Scientist: The target is a TPR-like protein from Glomeromycetes: MNYREKGNKAFVDKEFETARQEYTKGIEVTPEDPRLWSNRAQTFIKLEYPELAVVDAAYACSLLEPKIISGKYENADLALLCKSRWREAEALAKCNGFDLAASALERLFQIAYRRPVAGVDWNALECEKDRYLP

The starting binder is a nanobody, numbered sequentially rather than by an antibody scheme: QVQLVESGGGLVQPGGRLRLSCAASGFTFSGAFMQWYRQSPGTERELVAAIRPRRGRTDYGDSVKGRFTISRDNAKTTVYLEMNSLKPEDTATYYCSANYKSDQYWGRGTQVTVSS

Here is the predicted structure of the unmutated complex.
């Protein structure tokens, strides 16, 4: 198993510190893989380090957004971007950054205005964004 | 089975108006992100207008902003495109699109031709 798969197994087994370590090793080898950053962000949420989760989730998005904007992406890239924005928003909400959490999710709608978007449950996204607004 | 059926296309003079309709079935319409695209021969499809689920926030392509209005009627499960001040460059096949539960659906399109 590669580091991502080892991290995934540890995460499913709820061994979150082990998952964090395996994803970190994966990042050291393949820092351009947004899956590793997004998965470590989710792991930091579980470990109650939402500030660190924000950084990792935002970085995963930064690796993915240029692909989406340029049109050179696969459906898996878009799905991961959406997942990573949800993780970023969740982490920001745990930091009491509710306006920033809503803004993170709003960025997905900005992409949708420019191109056909599959792999996103837009109703669920709108409902989640509403949770963060007064 | 998801279906999107466009209507209201046709031939119109420059400066004229048309209203396109897209009747939708086979999914929970209020939960769908609805869009209009257009395509002229030899070009890529381009976004014309989009309307979000539920609350209905809208956005438009730059070339149609101020002239076209998208709206939705959730009770009739229908999305509309009101096109005003039509120009020859608006000539295209117009496609209704629905994004629902991670899937994208397309209608067959309706032709709009703007010429004297």
């Amino acid at each position: 198993m590669n580091y991502r798969e080892k991290g995934n197994k540890a995460f499913v087994d709820k061994e979150f510190e082990t998952a964090r370590q395996e994803y970190t090793k994966g990042i050291e080898v393949t820092p351009e893989d947004p899956r590793l950053w997004s998965n470590r962000a989710q792991t930091f949420i579980k470990l109650e380090y939402p500030e660190l989760a924000v950084v990792d989730a935002a970085y995963a998005c930064s690796l993915l957004e240029p692909k989406i904007i340029s049109g050179k992406y696969e459906n898996a890239d878009l799905a991961l971007l959406c997942k990573s924005r949800w993780r970023e928003a969740e982490a920001l909400a745990k930091c009491n950054g509710f306006d920033l959490a809503a803004s993170a999710l709003e960025r997905l709608f900005q992409i949708a205005y420019r191109r056909p978007v599959a792999g996103v449950d837009w109703n669920a996204l709108e409902c989640e964004k509403d949770r963060y607004l007064p | 089975q998801v279906q999107l059926v466009e209507s209201g296309g046709g031939l119109v003079q420059p400066g004229g108006r048309l209203r396109l309709s897209c009747a939708a079935s086979g999914f929970t319409f209020s939960g769908a992100f609805m869009q209009w695209y257009r395509q002229s021969p030899g070009t890529e499809r381009e976004l014309v207008a989009a309307i979000r689920p539920r609350r209905g926030r809208t956005d438009y392509g730059d070339s149609v902003k101020g002239r076209f209005t998208i709206s939705r009627d959730n009770a009739k499960t229908t999305v509309y495109l009101e096109m005003n001040s039509l120009k020859p460059e608006d000539t295209a096949t117009y496609y209704c699109s629905a994004n629902y539960k991670s899937d994208q659906y397309w209608g067959r399109g309706t032709q709009v031709t703007v010429s004297s």

How does it sit?

Colleague: Its CDR2 arginines reach the target's E106 and D130, F33 in CDR1 meets the target's Y113 and W122, and CDR3 follows the target loop from P116 to V120. All structures and outcomes here are computed, with no experimental check.

Scientist: The first step changes Q to N at position 35 in CDR1 and N to F at position 99 in CDR3. Q35 hydrogen-bonds to the target's A112 backbone, and N99 to its V117 backbone and W122.

Colleague: The pair is computed to be unfavorable, so the start remains the working design. No reliable pose emerges. A shorter amide and a bulky ring may both forfeit hydrogen bonds.

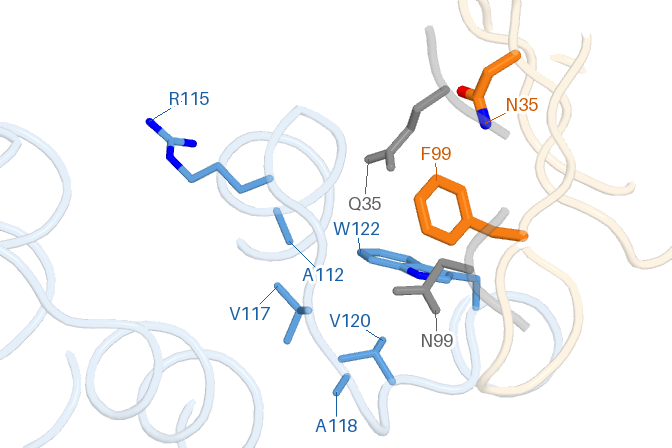
Q to N at position 35 and N to F at position 99 near target A112, V117 and W122, with old side chains gray, new ones orange and target residues blue. Only one of the repeated predictions is pictured each time, with dashes for its possible hydrogen bonds; the text counts only contacts that most of the models share.

Scientist: What about F to L at position 33? The ring rests against the target's A112, Y113 and W122.

Colleague: That is predicted to boost binding greatly and becomes the working design. L33 sits against target F109 and W122, while the binder's Q35 now bonds to the target's Y113 backbone. An aliphatic side chain probably fits between these aromatics better than another rigid ring.

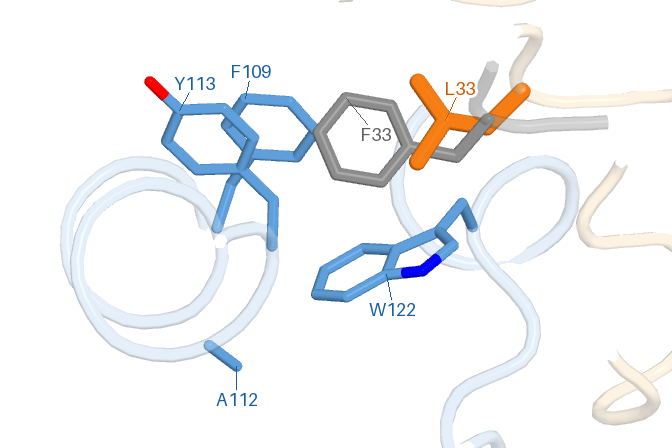
F to L at position 33, with target F109, A112, Y113 and W122.

Scientist: Next, R to P at position 55 and D to M at position 103. R55 forms a salt bridge with target D130, and D103 grazes target A118.

Colleague: The calculation strongly disfavors them. Neither new residue keeps a stable contact. Losing the salt bridge is a plausible cause, and proline may also constrain CDR2.

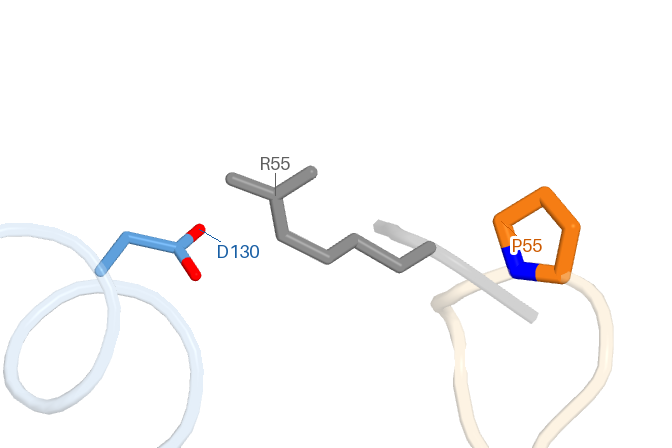
R to P at position 55, with target D130.

Scientist: And R to S at position 52? This CDR2 arginine now pairs with the target's E106 and E126 and leans on F109, close to the like-charged K129.

Colleague: It is predicted to diminish binding. Serine manages a hydrogen bond to target E126, but both salt bridges and the F109 contact disappear. It seems to lack the necessary reach and charge.

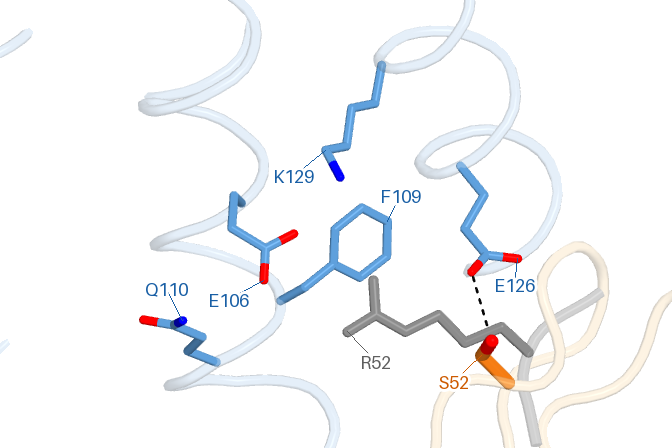
R to S at position 52, with target E106, F109, E126 and K129.

Scientist: Take P to F at position 53 with R to Y at position 54. P53 touches target N123 and E126; R54 lies along E126 and C127 and pairs with D130.

Colleague: This is predicted to be very damaging, leaving no trustworthy pose. Adjacent rings may crowd the target helix, and tyrosine cannot supply the positive charge.

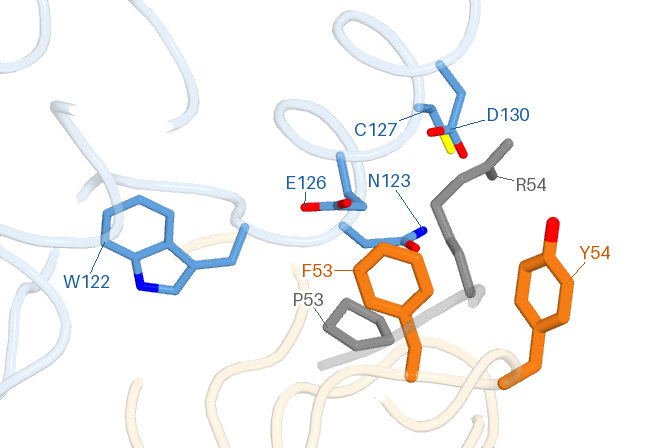
P to F at position 53 and R to Y at position 54, with target N123, E126, C127 and D130.

Scientist: How does L to M at position 33 fare, where leucine contacts target F109 and W122?

Colleague: It is predicted to be tolerated, with no real gain, so leucine stays. Methionine touches the same two rings, suggesting that either aliphatic shape suits the site.

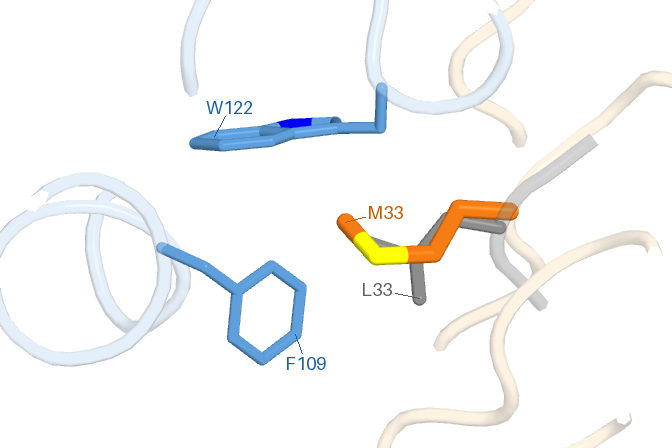
L to M at position 33, with target F109 and W122.

Scientist: Now R to K at position 52 and D to Q at position 59, both in CDR2. R52 bridges the target's two glutamates; D59 hydrogen-bonds to its Q110 and touches Y113.

Colleague: Together they are disfavored by the calculation. Yet lysine keeps both salt bridges, and glutamine keeps the Q110 bond while adding contact with target F109. The binder's R54 loses its packing on E126, but the contacts offer no clear explanation.

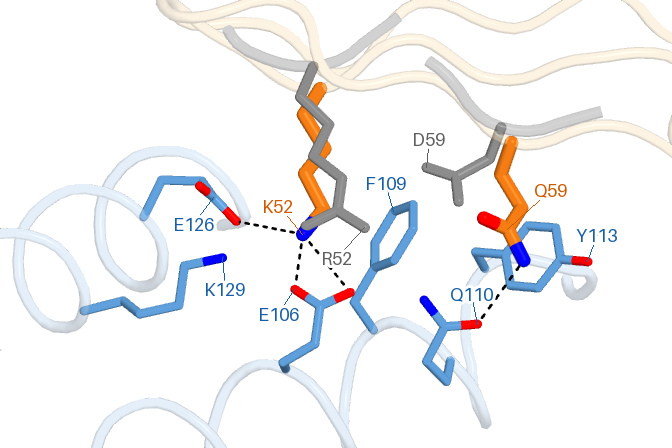
R to K at position 52 and D to Q at position 59, with target E106, F109, Q110, Y113 and E126.

Scientist: Consider G to S at position 31 in CDR1 and R to H at position 57 in CDR2. G31 only brushes target N123, while R57 pairs with target E106.

Colleague: The step is computed to be about neutral and is not kept. S31 settles against N123, and H57 has no lasting contact. That salt bridge may be dispensable because the binder's R52 also serves E106, though the serine could be compensating.

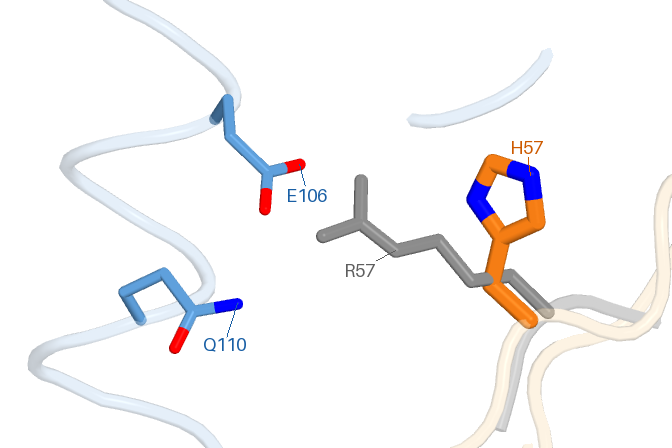
R to H at position 57, with target E106 and Q110.

Scientist: Then S to V at position 102 and D to N at position 103? S102 hydrogen-bonds to the target backbone at G119 and D121, and D103 skims A118.

Colleague: These are predicted to be tolerated, but the working design stands. V102 still rests on G119 without the hydrogen bonds, and N103 makes no consistent contact. Those bonds apparently contribute little.

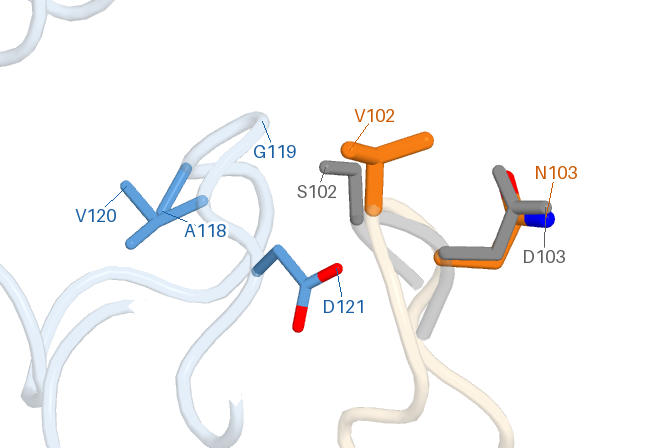
S to V at position 102 and D to N at position 103, with target A118, G119 and D121.

Scientist: Suppose G to S at position 31, beside target N123, comes with R to D at position 55, a partner of target D130.

Colleague: That is computed to be highly unfavorable. S31 again meets N123, but D55 loses the salt bridge and sits near the negative target E126. The binder's R52 also loses its bridge to E126. Since the serine appeared in a neutral step, charge reversal is the likelier cause.

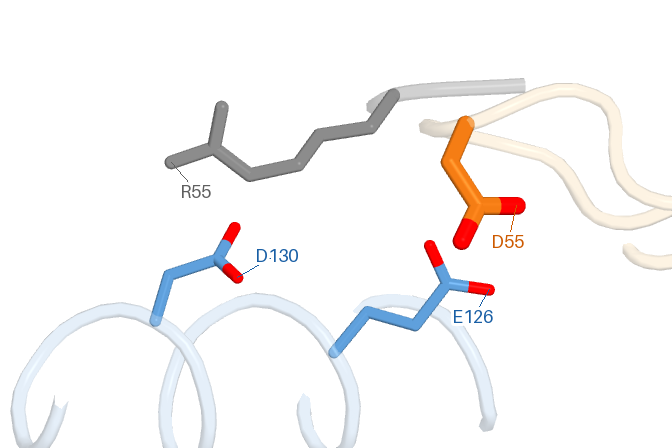
R to D at position 55, with target E126 and D130.

Scientist: What of Q to W at position 35 and N to I at position 99? Q35 bonds to the target's Y113 backbone, and N99 lies against its W122.

Colleague: The calculation disfavors them heavily and finds no dependable pose. Tryptophan may be too large here, or isoleucine poorly accommodated; their effects can't be separated.

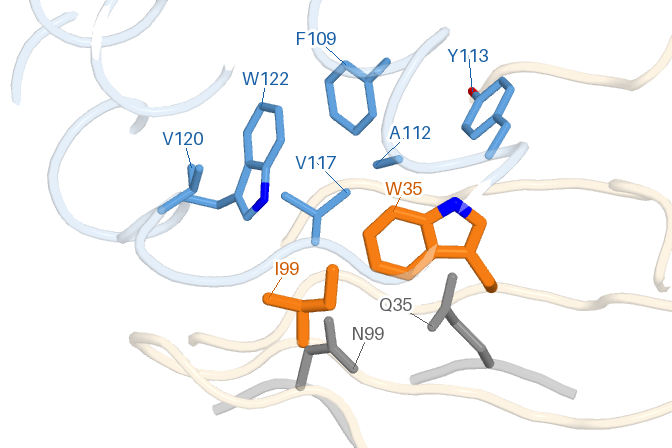
Q to W at position 35 and N to I at position 99, with target A112, Y113, V117 and W122.

Scientist: Another step makes R to L at position 52 and R to N at position 54. Between them, those arginines pair with target E106, E126 and D130.

Colleague: The mutations are predicted to diminish binding sharply, and the pose becomes uncertain. Removing two positive charges presumably leaves this acidic surface poorly matched.

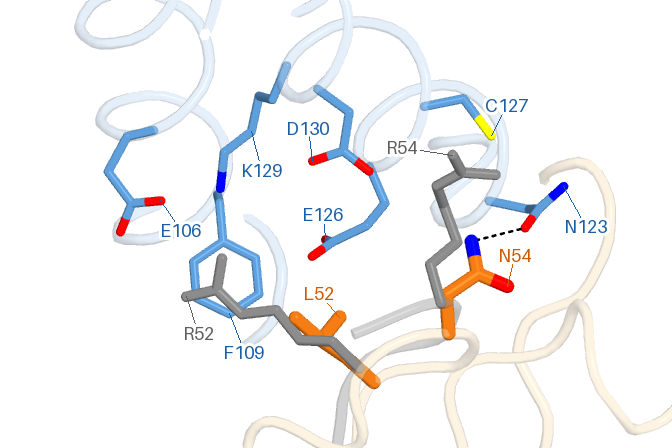
R to L at position 52 and R to N at position 54, with target E106, E126 and D130.

Scientist: And P to Q at position 53 with R to Y at position 54? The proline touches target N123 and E126, and the arginine E126, C127 and D130.

Colleague: This is computed to be very unfavorable, with no convincing pose. Both steps containing Y54 fare badly, which casts suspicion on losing that arginine, though position 53 changes each time too.

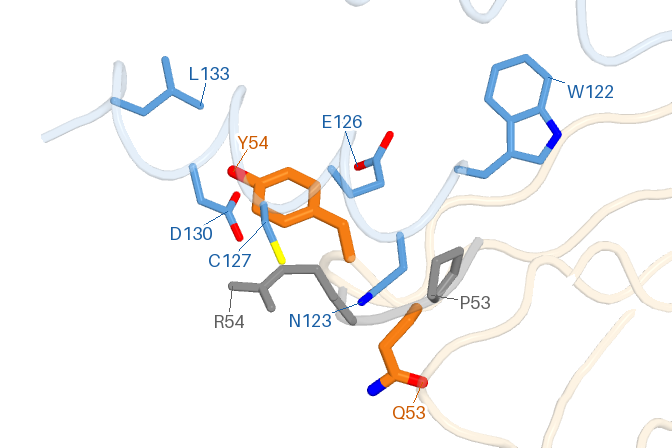
P to Q at position 53 and R to Y at position 54, laid onto the earlier design's pose, with target N123, E126, C127 and D130.

Scientist: How about R to Q at position 52 and S to G at position 102? R52 spans target E106 and E126, while S102 holds the target loop at G119 and D121.

Colleague: They are predicted to be severely damaging, and the binder cannot be placed reliably. Glutamine's lack of charge is a likely reason, although glycine could also loosen CDR3.

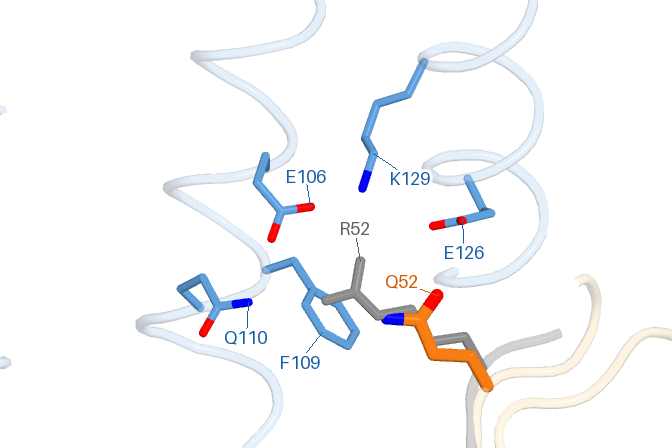
R to Q at position 52, with target E106, F109 and E126.

Scientist: Next come N to S at position 99 and S to T at position 102. N99 contacts target W122, and S102 bonds to target G119 and D121.

Colleague: The pair is predicted to be advantageous, and both enter the working design. S99 only grazes W122; T102 keeps the backbone bond and packing with G119 but loses the D121 bond. These reduced contacts don't explain the gain.

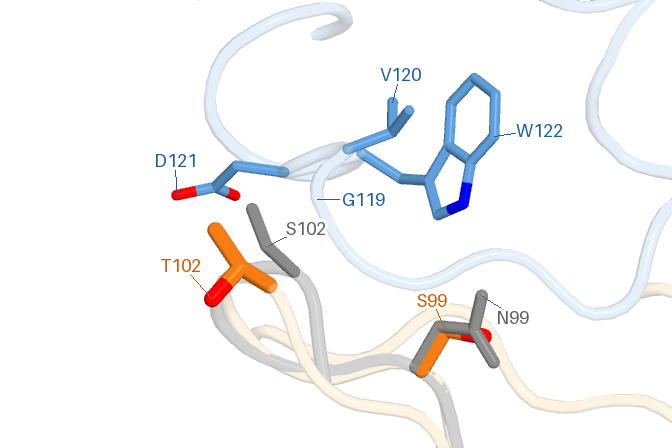
N to S at position 99 and S to T at position 102, with target G119, D121 and W122.

Scientist: What happens with R to Y at position 52, where arginine lies on target F109 and pairs with E106 and E126?

Colleague: It is strongly disfavored by the calculation, with no credible pose. A ring might seem suited to F109, but as with serine, the missing charge probably matters more.

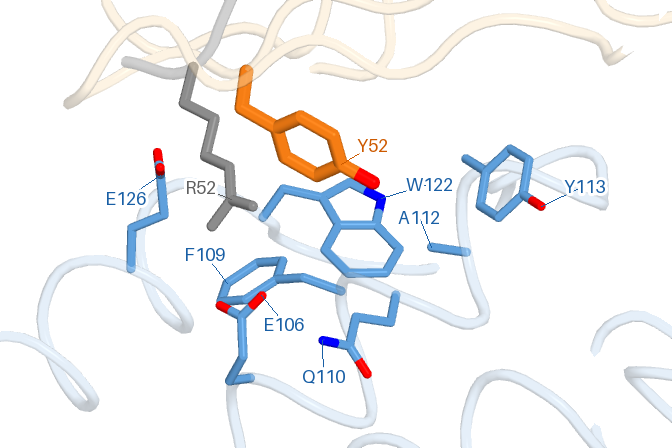
R to Y at position 52, with target E106, F109 and E126.

Scientist: And G to E at position 31 with P to S at position 53? G31 brushes target N123, and P53 rests against it.

Colleague: This is computed to be favorable, and both are kept. E31 and S53 each press against N123, and the serine hydrogen-bonds to it, although the binder's T102 loses its backbone bond to target G119. Polar partners may suit that asparagine better, but neither mutation can be credited alone.

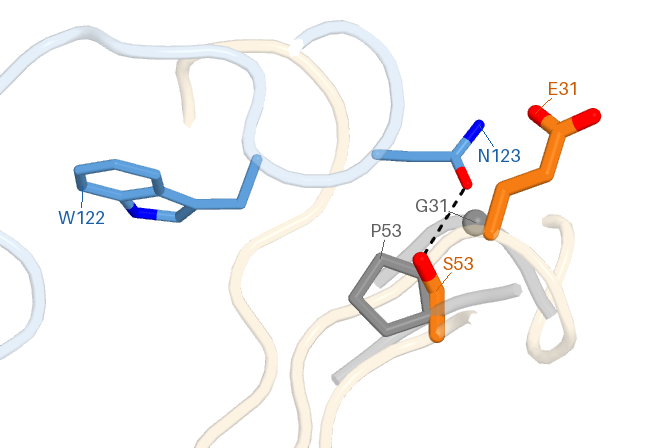
G to E at position 31 and P to S at position 53, with target W122 and N123.

Scientist: Which design comes out best overall?

Colleague: That one, carrying E31, L33, S53, S99 and T102. It is predicted to be far better than the start, with a confidently modelled interface: QVQLVESGGGLVQPGGRLRLSCAASGFTFSEALMQWYRQSPGTERELVAAIRSRRGRTDYGDSVKGRFTISRDNAKTTVYLEMNSLKPEDTATYYCSASYKTDQYWGRGTQVTVSS

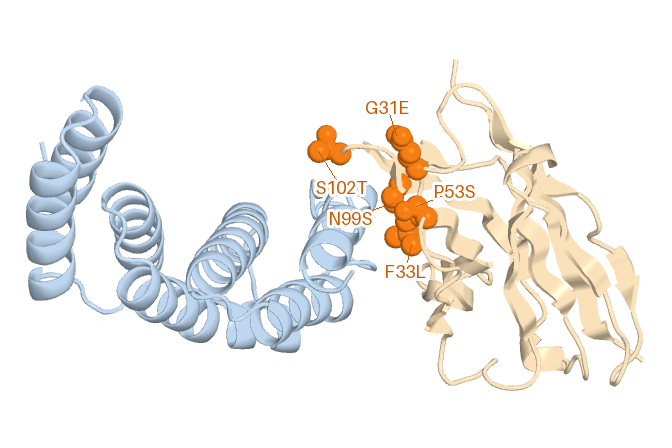
The whole final complex, with the target pale blue, the binder pale orange and side chains that differ from the start as orange spheres.

Scientist: So what does this target want from a binder?

Colleague: The predictions favor arginines at binder positions 52, 54 and 55, facing the target's E106, E126 and D130. The evidence is clearest at 52, since 54 and 55 change only alongside other mutations; R57 looks more dispensable. At 33 they favor leucine or methionine over phenylalanine, against target F109 and W122.

They also favor two pairs: glutamate at 31 with serine at 53 around target N123, and serine at 99 with threonine at 102 near target W122 and G119. The binder's L47 and A50 cover target Y113, and D59 bonds to target Q110.

The predictions argue against removing or reversing the positive charges at 52, 54 and 55 and, more tentatively, against bulky hydrophobic side chains at 35, 53 and 99.